Biochemist: What surface does this nanobody cover on its target, a helix-turn-helix transcriptional regulator from Actinomycetes?

The target is: MGDLERRRLREAGELRVLAHPLRIRIVQVLHELGSATATEVAEKVDESPANCSWHLRQLAKHGFVEETGERKGRQRPWRPVNAFLEWGRPDEAGDVAAAGDELNSALLEHEVGGLRSWLAWRRTDPPEWQDAADFTQCVTWMTADELAEANAEIQRVLMRYQGRTADPGGRPEGVRRVRMFAWAVPAAPTTRAERTTRAERTTRAERTTRAERTTRAESP

The starting binder is: EVQVVESGGGLVQPGGSLRLSCAASGFTFGEGGPEIGWYRQAPGNQHERVAIILSSGSEFYPDSVKGRFTISRDNAKNTGYLQMNSLKSEDTAVYYCATRGKGFSLYPAVYWGQGTQVTVSS

Predicted complex (target, then binder):
Amino acid sequence: MGDLERRRLREAGELRVLAHPLRIRIVQVLHELGSATATEVAEKVDESPANCSWHLRQLAKHGFVEETGERKGRQRPWRPVNAFLEWGRPDEAGDVAAAGDELNSALLEHEVGGLRSWLAWRRTDPPEWQDAADFTQCVTWMTADELAEANAEIQRVLMRYQGRTADPGGRPEGVRRVRMFAWAVPAAPTTRAERTTRAERTTRAERTTRAERTTRAESP
Amino acid sequence: EVQVVESGGGLVQPGGSLRLSCAASGFTFGEGGPEIGWYRQAPGNQHERVAIILSSGSEFYPDSVKGRFTISRDNAKNTGYLQMNSLKSEDTAVYYCATRGKGFSLYPAVYWGQGTQVTVSS
């Protein structure tokens, strides 16, 4: 768990480097293998080694991957940088916000693709793994605070076993790499009345917030 | 770099009180400040959340501590607090403060300190 460094992505270039389908796959392959040369990555993603090397250098310019100090023949293997990445704060605007939306879309497509793949092959797993796996949905009614609290609990569950990534020797017998992906977001308004009421509340809240900022700025 | 340091633990008799502090550095709670949670772990057990305070100021507690524990924060001091009253022997654990930022993230963006020991015994 420990002292992982947070990294906030603040520039459109950083976000767009990561918002590329092939570069997302390259980073994932490095996570799966721990480290790999450009040639080894190329075999996994079915691309030329030259193309993968170019993409690895683009990722490295922005600190997403790094070369290791060890040589493997003429090449040094690459590895992912272990950092938490954060972006998309509500106060971002302009090109940075647009680049963040591109990254969100690319990551969503990547994760949905993984789920679709699992749905296609899941019946070939041993029975205990079929029984343990789950695909569940729920639509319900919550306040914003209730949703925020629920998302905090989901994050705690996702983190429960993350210490095992750094500790191969402490892993129990019979473990397997598991992908966990969760999202809990408000549903879109479903009627004209609901959309109109939401728009009116948002406009009123924006006016109130703007008035509060103006009052604070005019005060001493 | 973000650091979180817990303090205020110690030995206390049943029925007693302690106030834990969570000092954050390298991380600003600022506008839309981070959610702050308190967790505990006794030997052989998994982490249990005992309090969370949201950016809105709303507080949530499990039934095991509701009415006895109160979470708060002081954004000006970059500090969160857990007031623990009417302590019981089953409250004995290492207590951890955790924060997370707002926005999207790859990997959960939770920062934990080393913890502070709370021991409730006669």

Structural biologist: It covers a target helix running from acidic Asp145 and Glu149 to Met159 and Arg160, and a strand from Phe84 to Trp87. The binder's CDR2 and framework lie against the helix, while its CDR3 loop hydrogen-bonds to the strand, backbone to backbone. Numbering is sequential along each chain, with no antibody scheme. All structures and binding effects here are computed rather than measured. Each candidate makes one change to the template, the best design so far.

Biochemist: Should p.Tyr107Phe bind worse than the starting template?

Structural biologist: No, it is predicted to bind about the same, so the template stays. In CDR3, Tyr107 hydrogen-bonds to target His31 and rests against target Phe84. Phenylalanine lacks the hydroxyl but touches both, and binder Tyr111 also gains contact with Phe84. The hydroxyl seems dispensable.

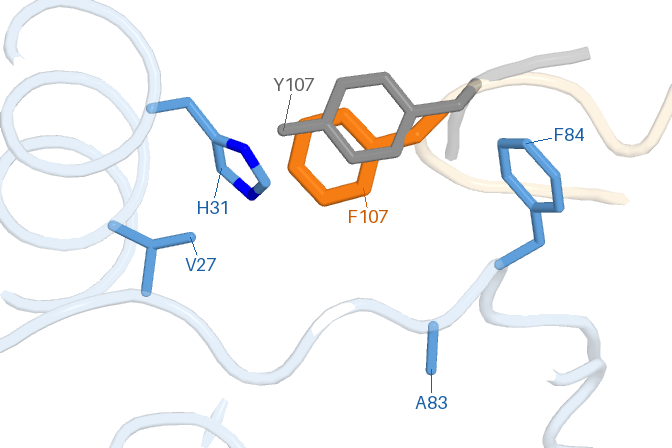
The p.Tyr107Phe site, with the old side chain gray, the new one orange, and target Val27, His31, Ala83 and Phe84 blue. Here and below, any dashes link polar atoms that lie close in one sampled model; some don't hold up in repeat predictions, and the text doesn't count them.

Biochemist: Is p.Phe104Ser bad news for binding?

Structural biologist: Yes, the prediction is worse. Phe104 in CDR3 pairs its backbone with target Trp87 and nestles against target Trp87, Gly88 and Asn104. Serine gives no reliable model of the complex, so I can only infer that a small polar group cannot replace the ring.

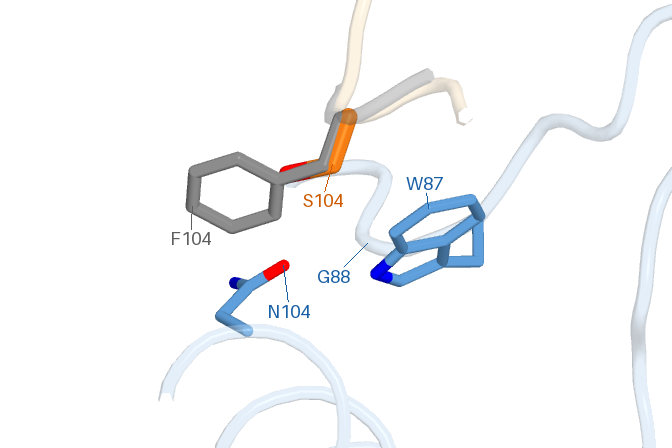
The p.Phe104Ser site with target Trp87, Gly88 and Asn104.

Biochemist: Does p.Ile52Thr hurt or help?

Structural biologist: It hurts predicted binding. Ile52 in CDR2 only grazes target Glu149 and Ala152, yet the threonine candidate cannot be placed with confidence. Such light contacts hardly explain that; perhaps isoleucine supports the binder's own loop.

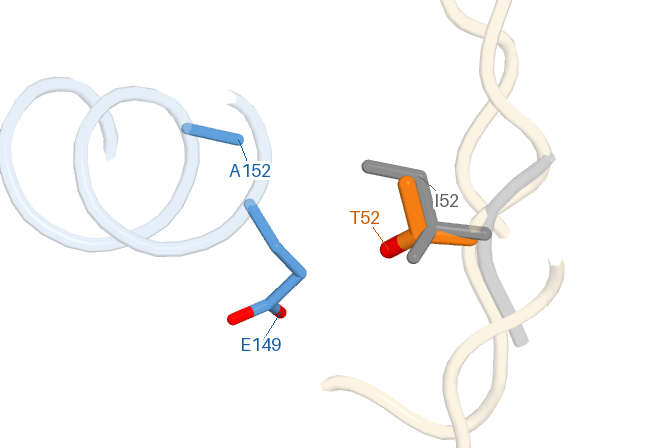
The p.Ile52Thr site with target Glu149 and Ala152.

Biochemist: Is p.Phe60Trp expected to sacrifice binding strength?

Structural biologist: Yes, computed strength falls. Phe60 in CDR2 lies over Asp145 and Glu149 on the target helix. With tryptophan the binding arrangement is uncertain, possibly because the larger ring fits poorly there.

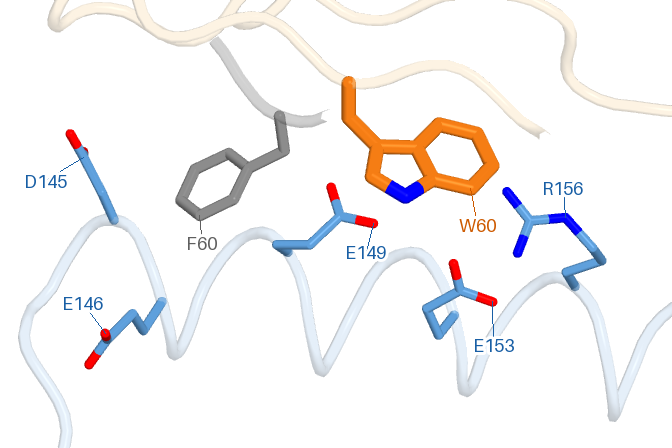
The p.Phe60Trp site with target Asp145, Glu146, Glu149, Glu153 and Arg156.

Biochemist: Is p.Leu106Phe tolerated?

Structural biologist: Yes, with predicted affinity about unchanged, so the template keeps leucine. Leu106 in CDR3 makes a backbone hydrogen bond with target Leu85 and touches target Leu85 and Trp87. Phenylalanine preserves all this and reaches target Leu107, while binder Pro108 picks up target Leu158. The extra contact brings no clear benefit.

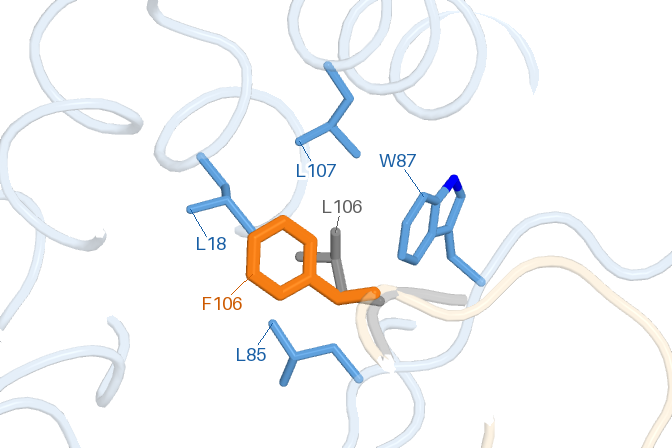
The p.Leu106Phe site with target Leu18, Leu85, Trp87 and Leu107.

Biochemist: Which should bind more tightly, p.Leu106Arg or the template?

Structural biologist: The template, by prediction. Its leucine sits against nonpolar target Leu85 and Trp87, whereas arginine yields no trustworthy arrangement. Burying a charge among those side chains is probably costly.

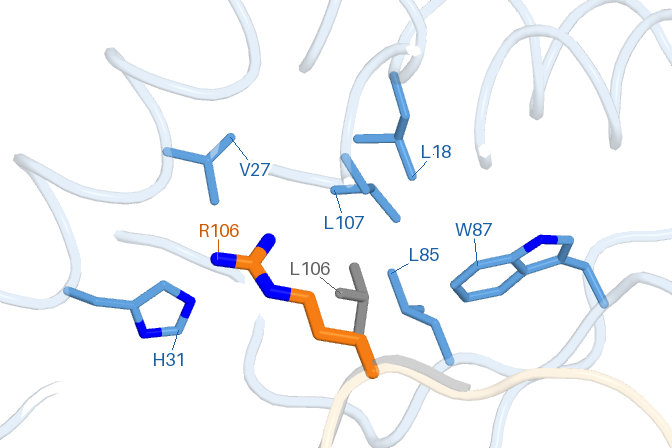
The p.Leu106Arg site with target Leu18, Val27, His31, Leu85, Trp87 and Leu107.

Biochemist: Should p.Ser105Asn bind worse than the template?

Structural biologist: Yes, it is predicted to. Ser105 touches target Glu86 and sits between the two CDR3 residues that pair with the target strand. Asparagine's contacts cannot be assigned reliably, but its extra bulk may disturb that pairing.

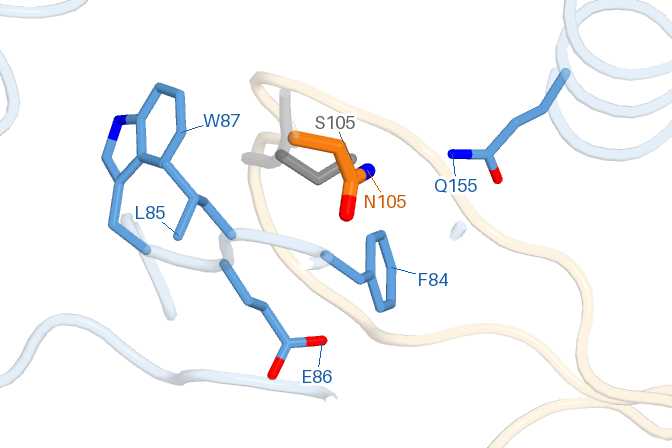
The p.Ser105Asn site with target Phe84, Leu85, Glu86, Trp87 and Gln155.

Biochemist: Is p.Phe104Val bad news?

Structural biologist: Yes, modelled binding is worse, and no dependable complex emerges. Valine is hydrophobic but short and branched, and probably cannot cover target Trp87, Gly88 and Asn104 as phenylalanine does. Together with serine, it suggests that the ring's size and shape matter.

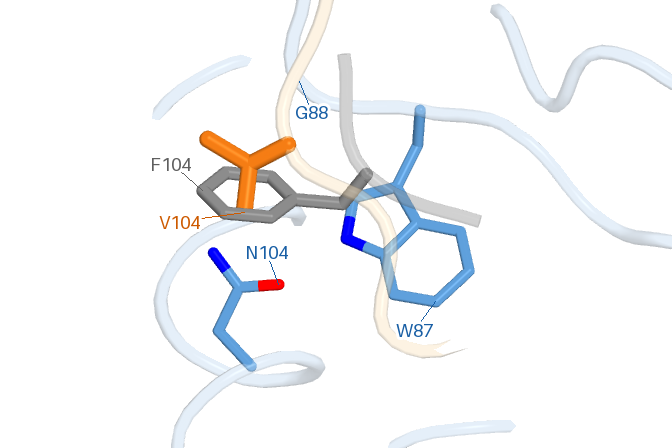
The p.Phe104Val site with target Trp87, Gly88 and Asn104.

Biochemist: Say whether p.Leu106Trp hurts or helps.

Structural biologist: It helps predicted binding, and this candidate becomes the template. Tryptophan keeps leucine's backbone bond and its contacts with target Leu85 and Trp87, then extends to target Leu18, Ile24, Val27 and Leu107. It seems to fill a hydrophobic pocket that leucine and phenylalanine occupy only partly. That apparently outweighs two losses at target Gln155: a hydrogen bond from binder Arg100 and contact with binder Pro108.

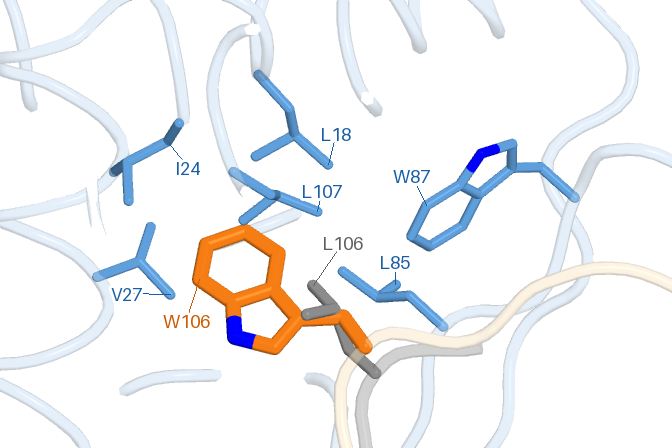
The p.Leu106Trp site with target Leu18, Ile24, Val27, Leu85, Trp87 and Leu107.

Biochemist: Does p.Val110Leu sacrifice predicted strength?

Structural biologist: No, computed strength is preserved, and the template stays. Either residue at this CDR3 position hydrogen-bonds through its backbone to target Arg6. Leucine adds a nonpolar contact with target Met159, apparently too little to matter.

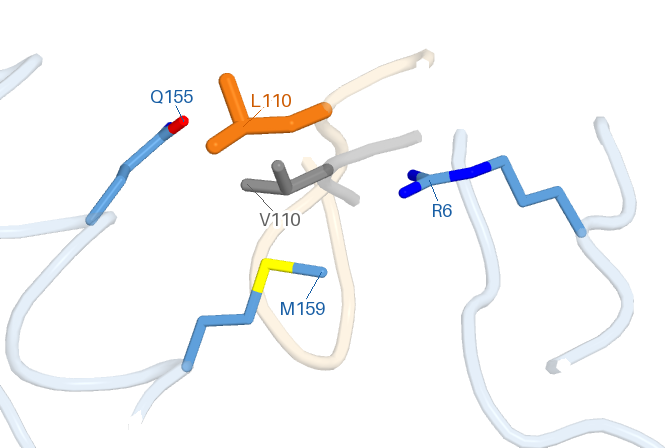
The p.Val110Leu site with target Arg6, Gln155 and Met159.

Biochemist: Is p.Pro34Lys tolerated?

Structural biologist: Yes, and predicted affinity even improves, so Lys34 joins Trp106 in the template. Neither proline nor lysine at this CDR1 position touches the target consistently, so contacts do not explain the gain. Removing proline's backbone restriction might let the loop settle differently.

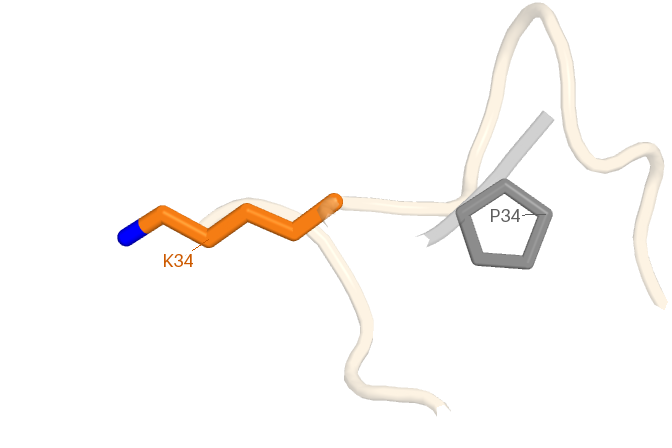
The p.Pro34Lys site, with no target residue near enough to be drawn.

Biochemist: Compare p.Leu54Ile with the template: which should bind more tightly?

Structural biologist: Neither; the predictions look equivalent, and leucine stays. Both isomers rest on target Asp145 and Ala148 from CDR2, as suits their similar size and chemistry. A new contact between binder Glu35 and target Ala152 makes no evident difference.

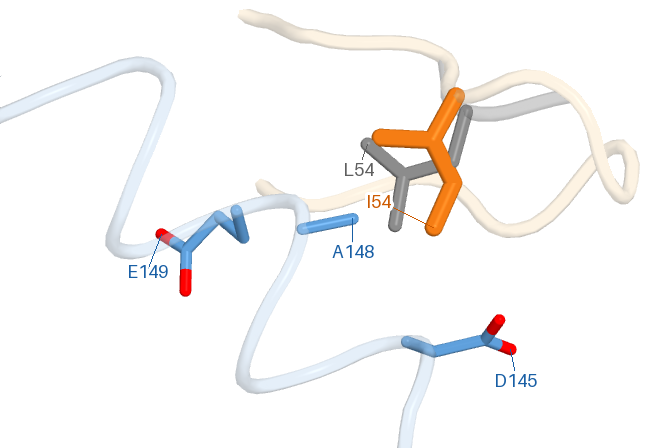
The p.Leu54Ile site with target Asp145, Ala148 and Glu149.

Biochemist: Would you expect p.Tyr107Leu to bind worse than the template?

Structural biologist: Yes, its predicted binding is weaker. In this template Tyr107 leans on target His31 and Phe84, and leucine does too. However, binder Tyr111 loses its hydrogen bond and packing with target Glu86. Since phenylalanine is tolerated in the starting design, an aromatic ring here may help position the rest of CDR3.

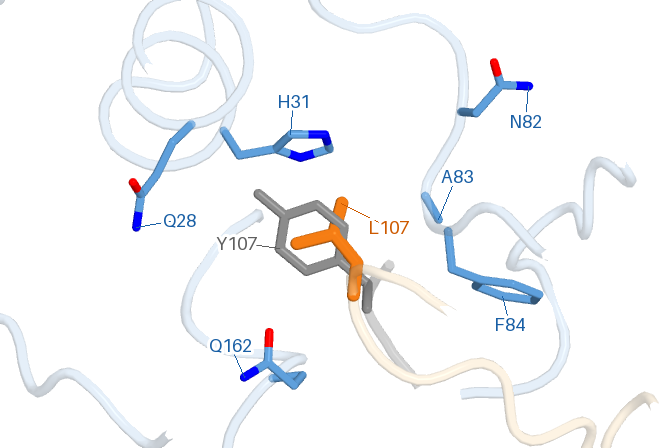
The p.Tyr107Leu site with target residues including Gln28, His31 and Phe84.

Biochemist: Is p.Lys102Asp bad news for the binder?

Structural biologist: Yes, predicted binding is far worse. Lys102 in CDR3 lies against target Pro90. Aspartate trades that for packing and a salt bridge with target Arg89, plus a backbone hydrogen bond to target Arg8. These look favorable and do not explain the large loss, so a new salt bridge is no guarantee of improvement.

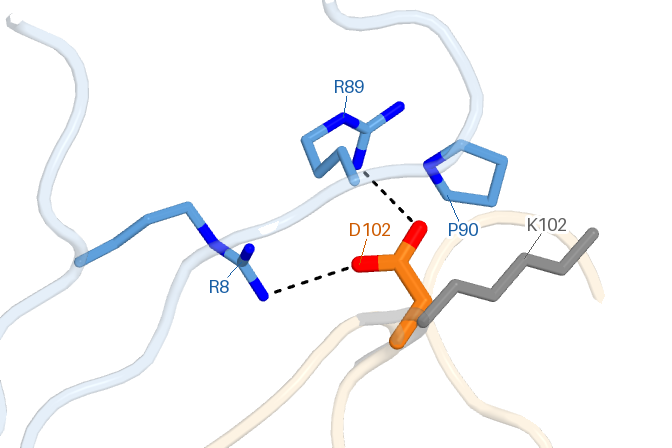
The p.Lys102Asp site with target Arg8, Arg89 and Pro90.

Biochemist: Does p.Gly32Asp hurt or help?

Structural biologist: It helps in the prediction, and Asp32 enters the template. Gly32 in CDR1 only brushes target Arg89, whereas aspartate forms a salt bridge with it. Binder Val2 also gains a backbone hydrogen bond to target Arg6. The charge pair probably pays off here because no existing side-chain contact is given up.

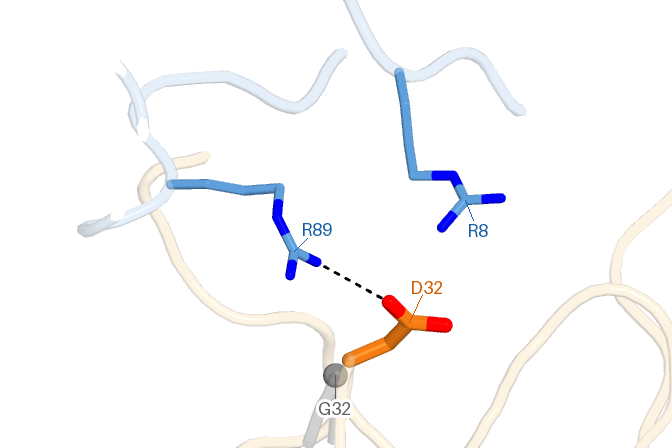
The p.Gly32Asp site with target Arg8 and Arg89.

Biochemist: Is p.Ser105Lys expected to sacrifice strength?

Structural biologist: Yes, modelled strength drops, so serine stays. In this template it sits lightly against target Leu85, Glu86 and Trp87. Lysine presses on Glu86 without forming a salt bridge. Meanwhile binder Ala109 loses target Glu86, binder Trp112 loses target Met159, and binder Val2 exchanges its hydrogen bond to target Arg6 for simple contact. As with asparagine, a larger residue may unsettle the loop.

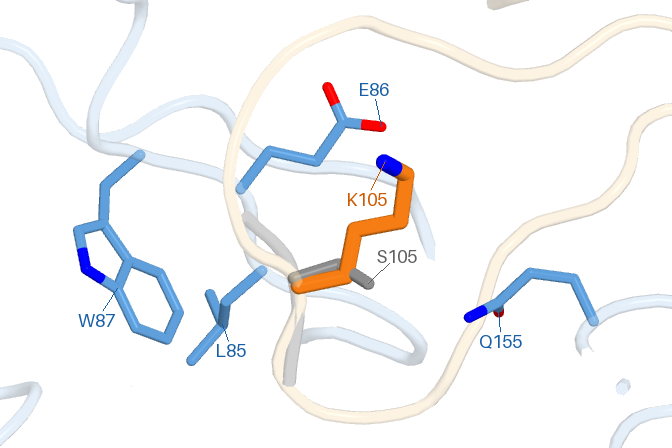
The p.Ser105Lys site with target Leu85, Glu86, Trp87 and Gln155.

Biochemist: Which design is best overall?

Structural biologist: The one carrying p.Gly32Asp, p.Pro34Lys and p.Leu106Trp. It is predicted to bind far better than the start, with a confidently modelled interface.

Its sequence is: EVQVVESGGGLVQPGGSLRLSCAASGFTFGEDGKEIGWYRQAPGNQHERVAIILSSGSEFYPDSVKGRFTISRDNAKNTGYLQMNSLKSEDTAVYYCATRGKGFSWYPAVYWGQGTQVTVSS

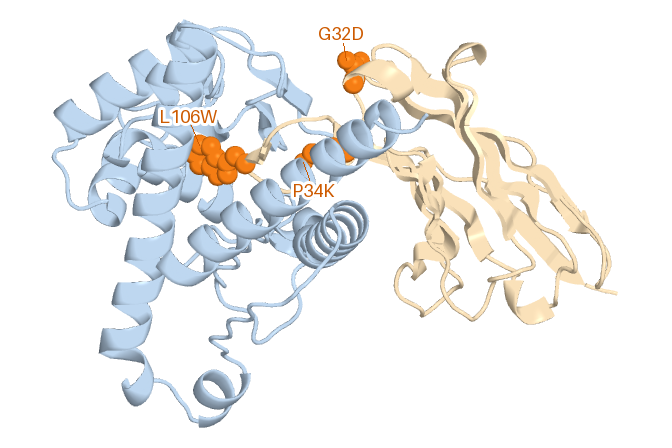
The whole final complex, with the target pale blue, the binder pale orange, and side chains that differ from the start as orange spheres.

Biochemist: What does this target want from a binder?

Structural biologist: The predictions favor a CDR3 that pairs with the target strand through binder positions 104 and 106. They prefer phenylalanine at 104, small serine at 105, tryptophan reaching into the hydrophobic pocket from 106, and an aromatic ring at 107. In CDR1 they favor aspartate at 32, facing target Arg89, and lysine over proline at 34, for reasons that remain unclear.

Along the target helix, binder Leu54 and Phe60 supply packing, with isoleucine an equal alternative at 54. Binder Ser56 and Ser58 hydrogen-bond to target Asp145, and binder Arg49 forms salt bridges with target Glu149 and Glu153, though no candidate tests those three binder residues. The predictions argue against shrinking binder position 104, enlarging 60 or 105, removing the ring at 107, and placing threonine at 52 or arginine at 106. Above all, they disfavor aspartate at 102.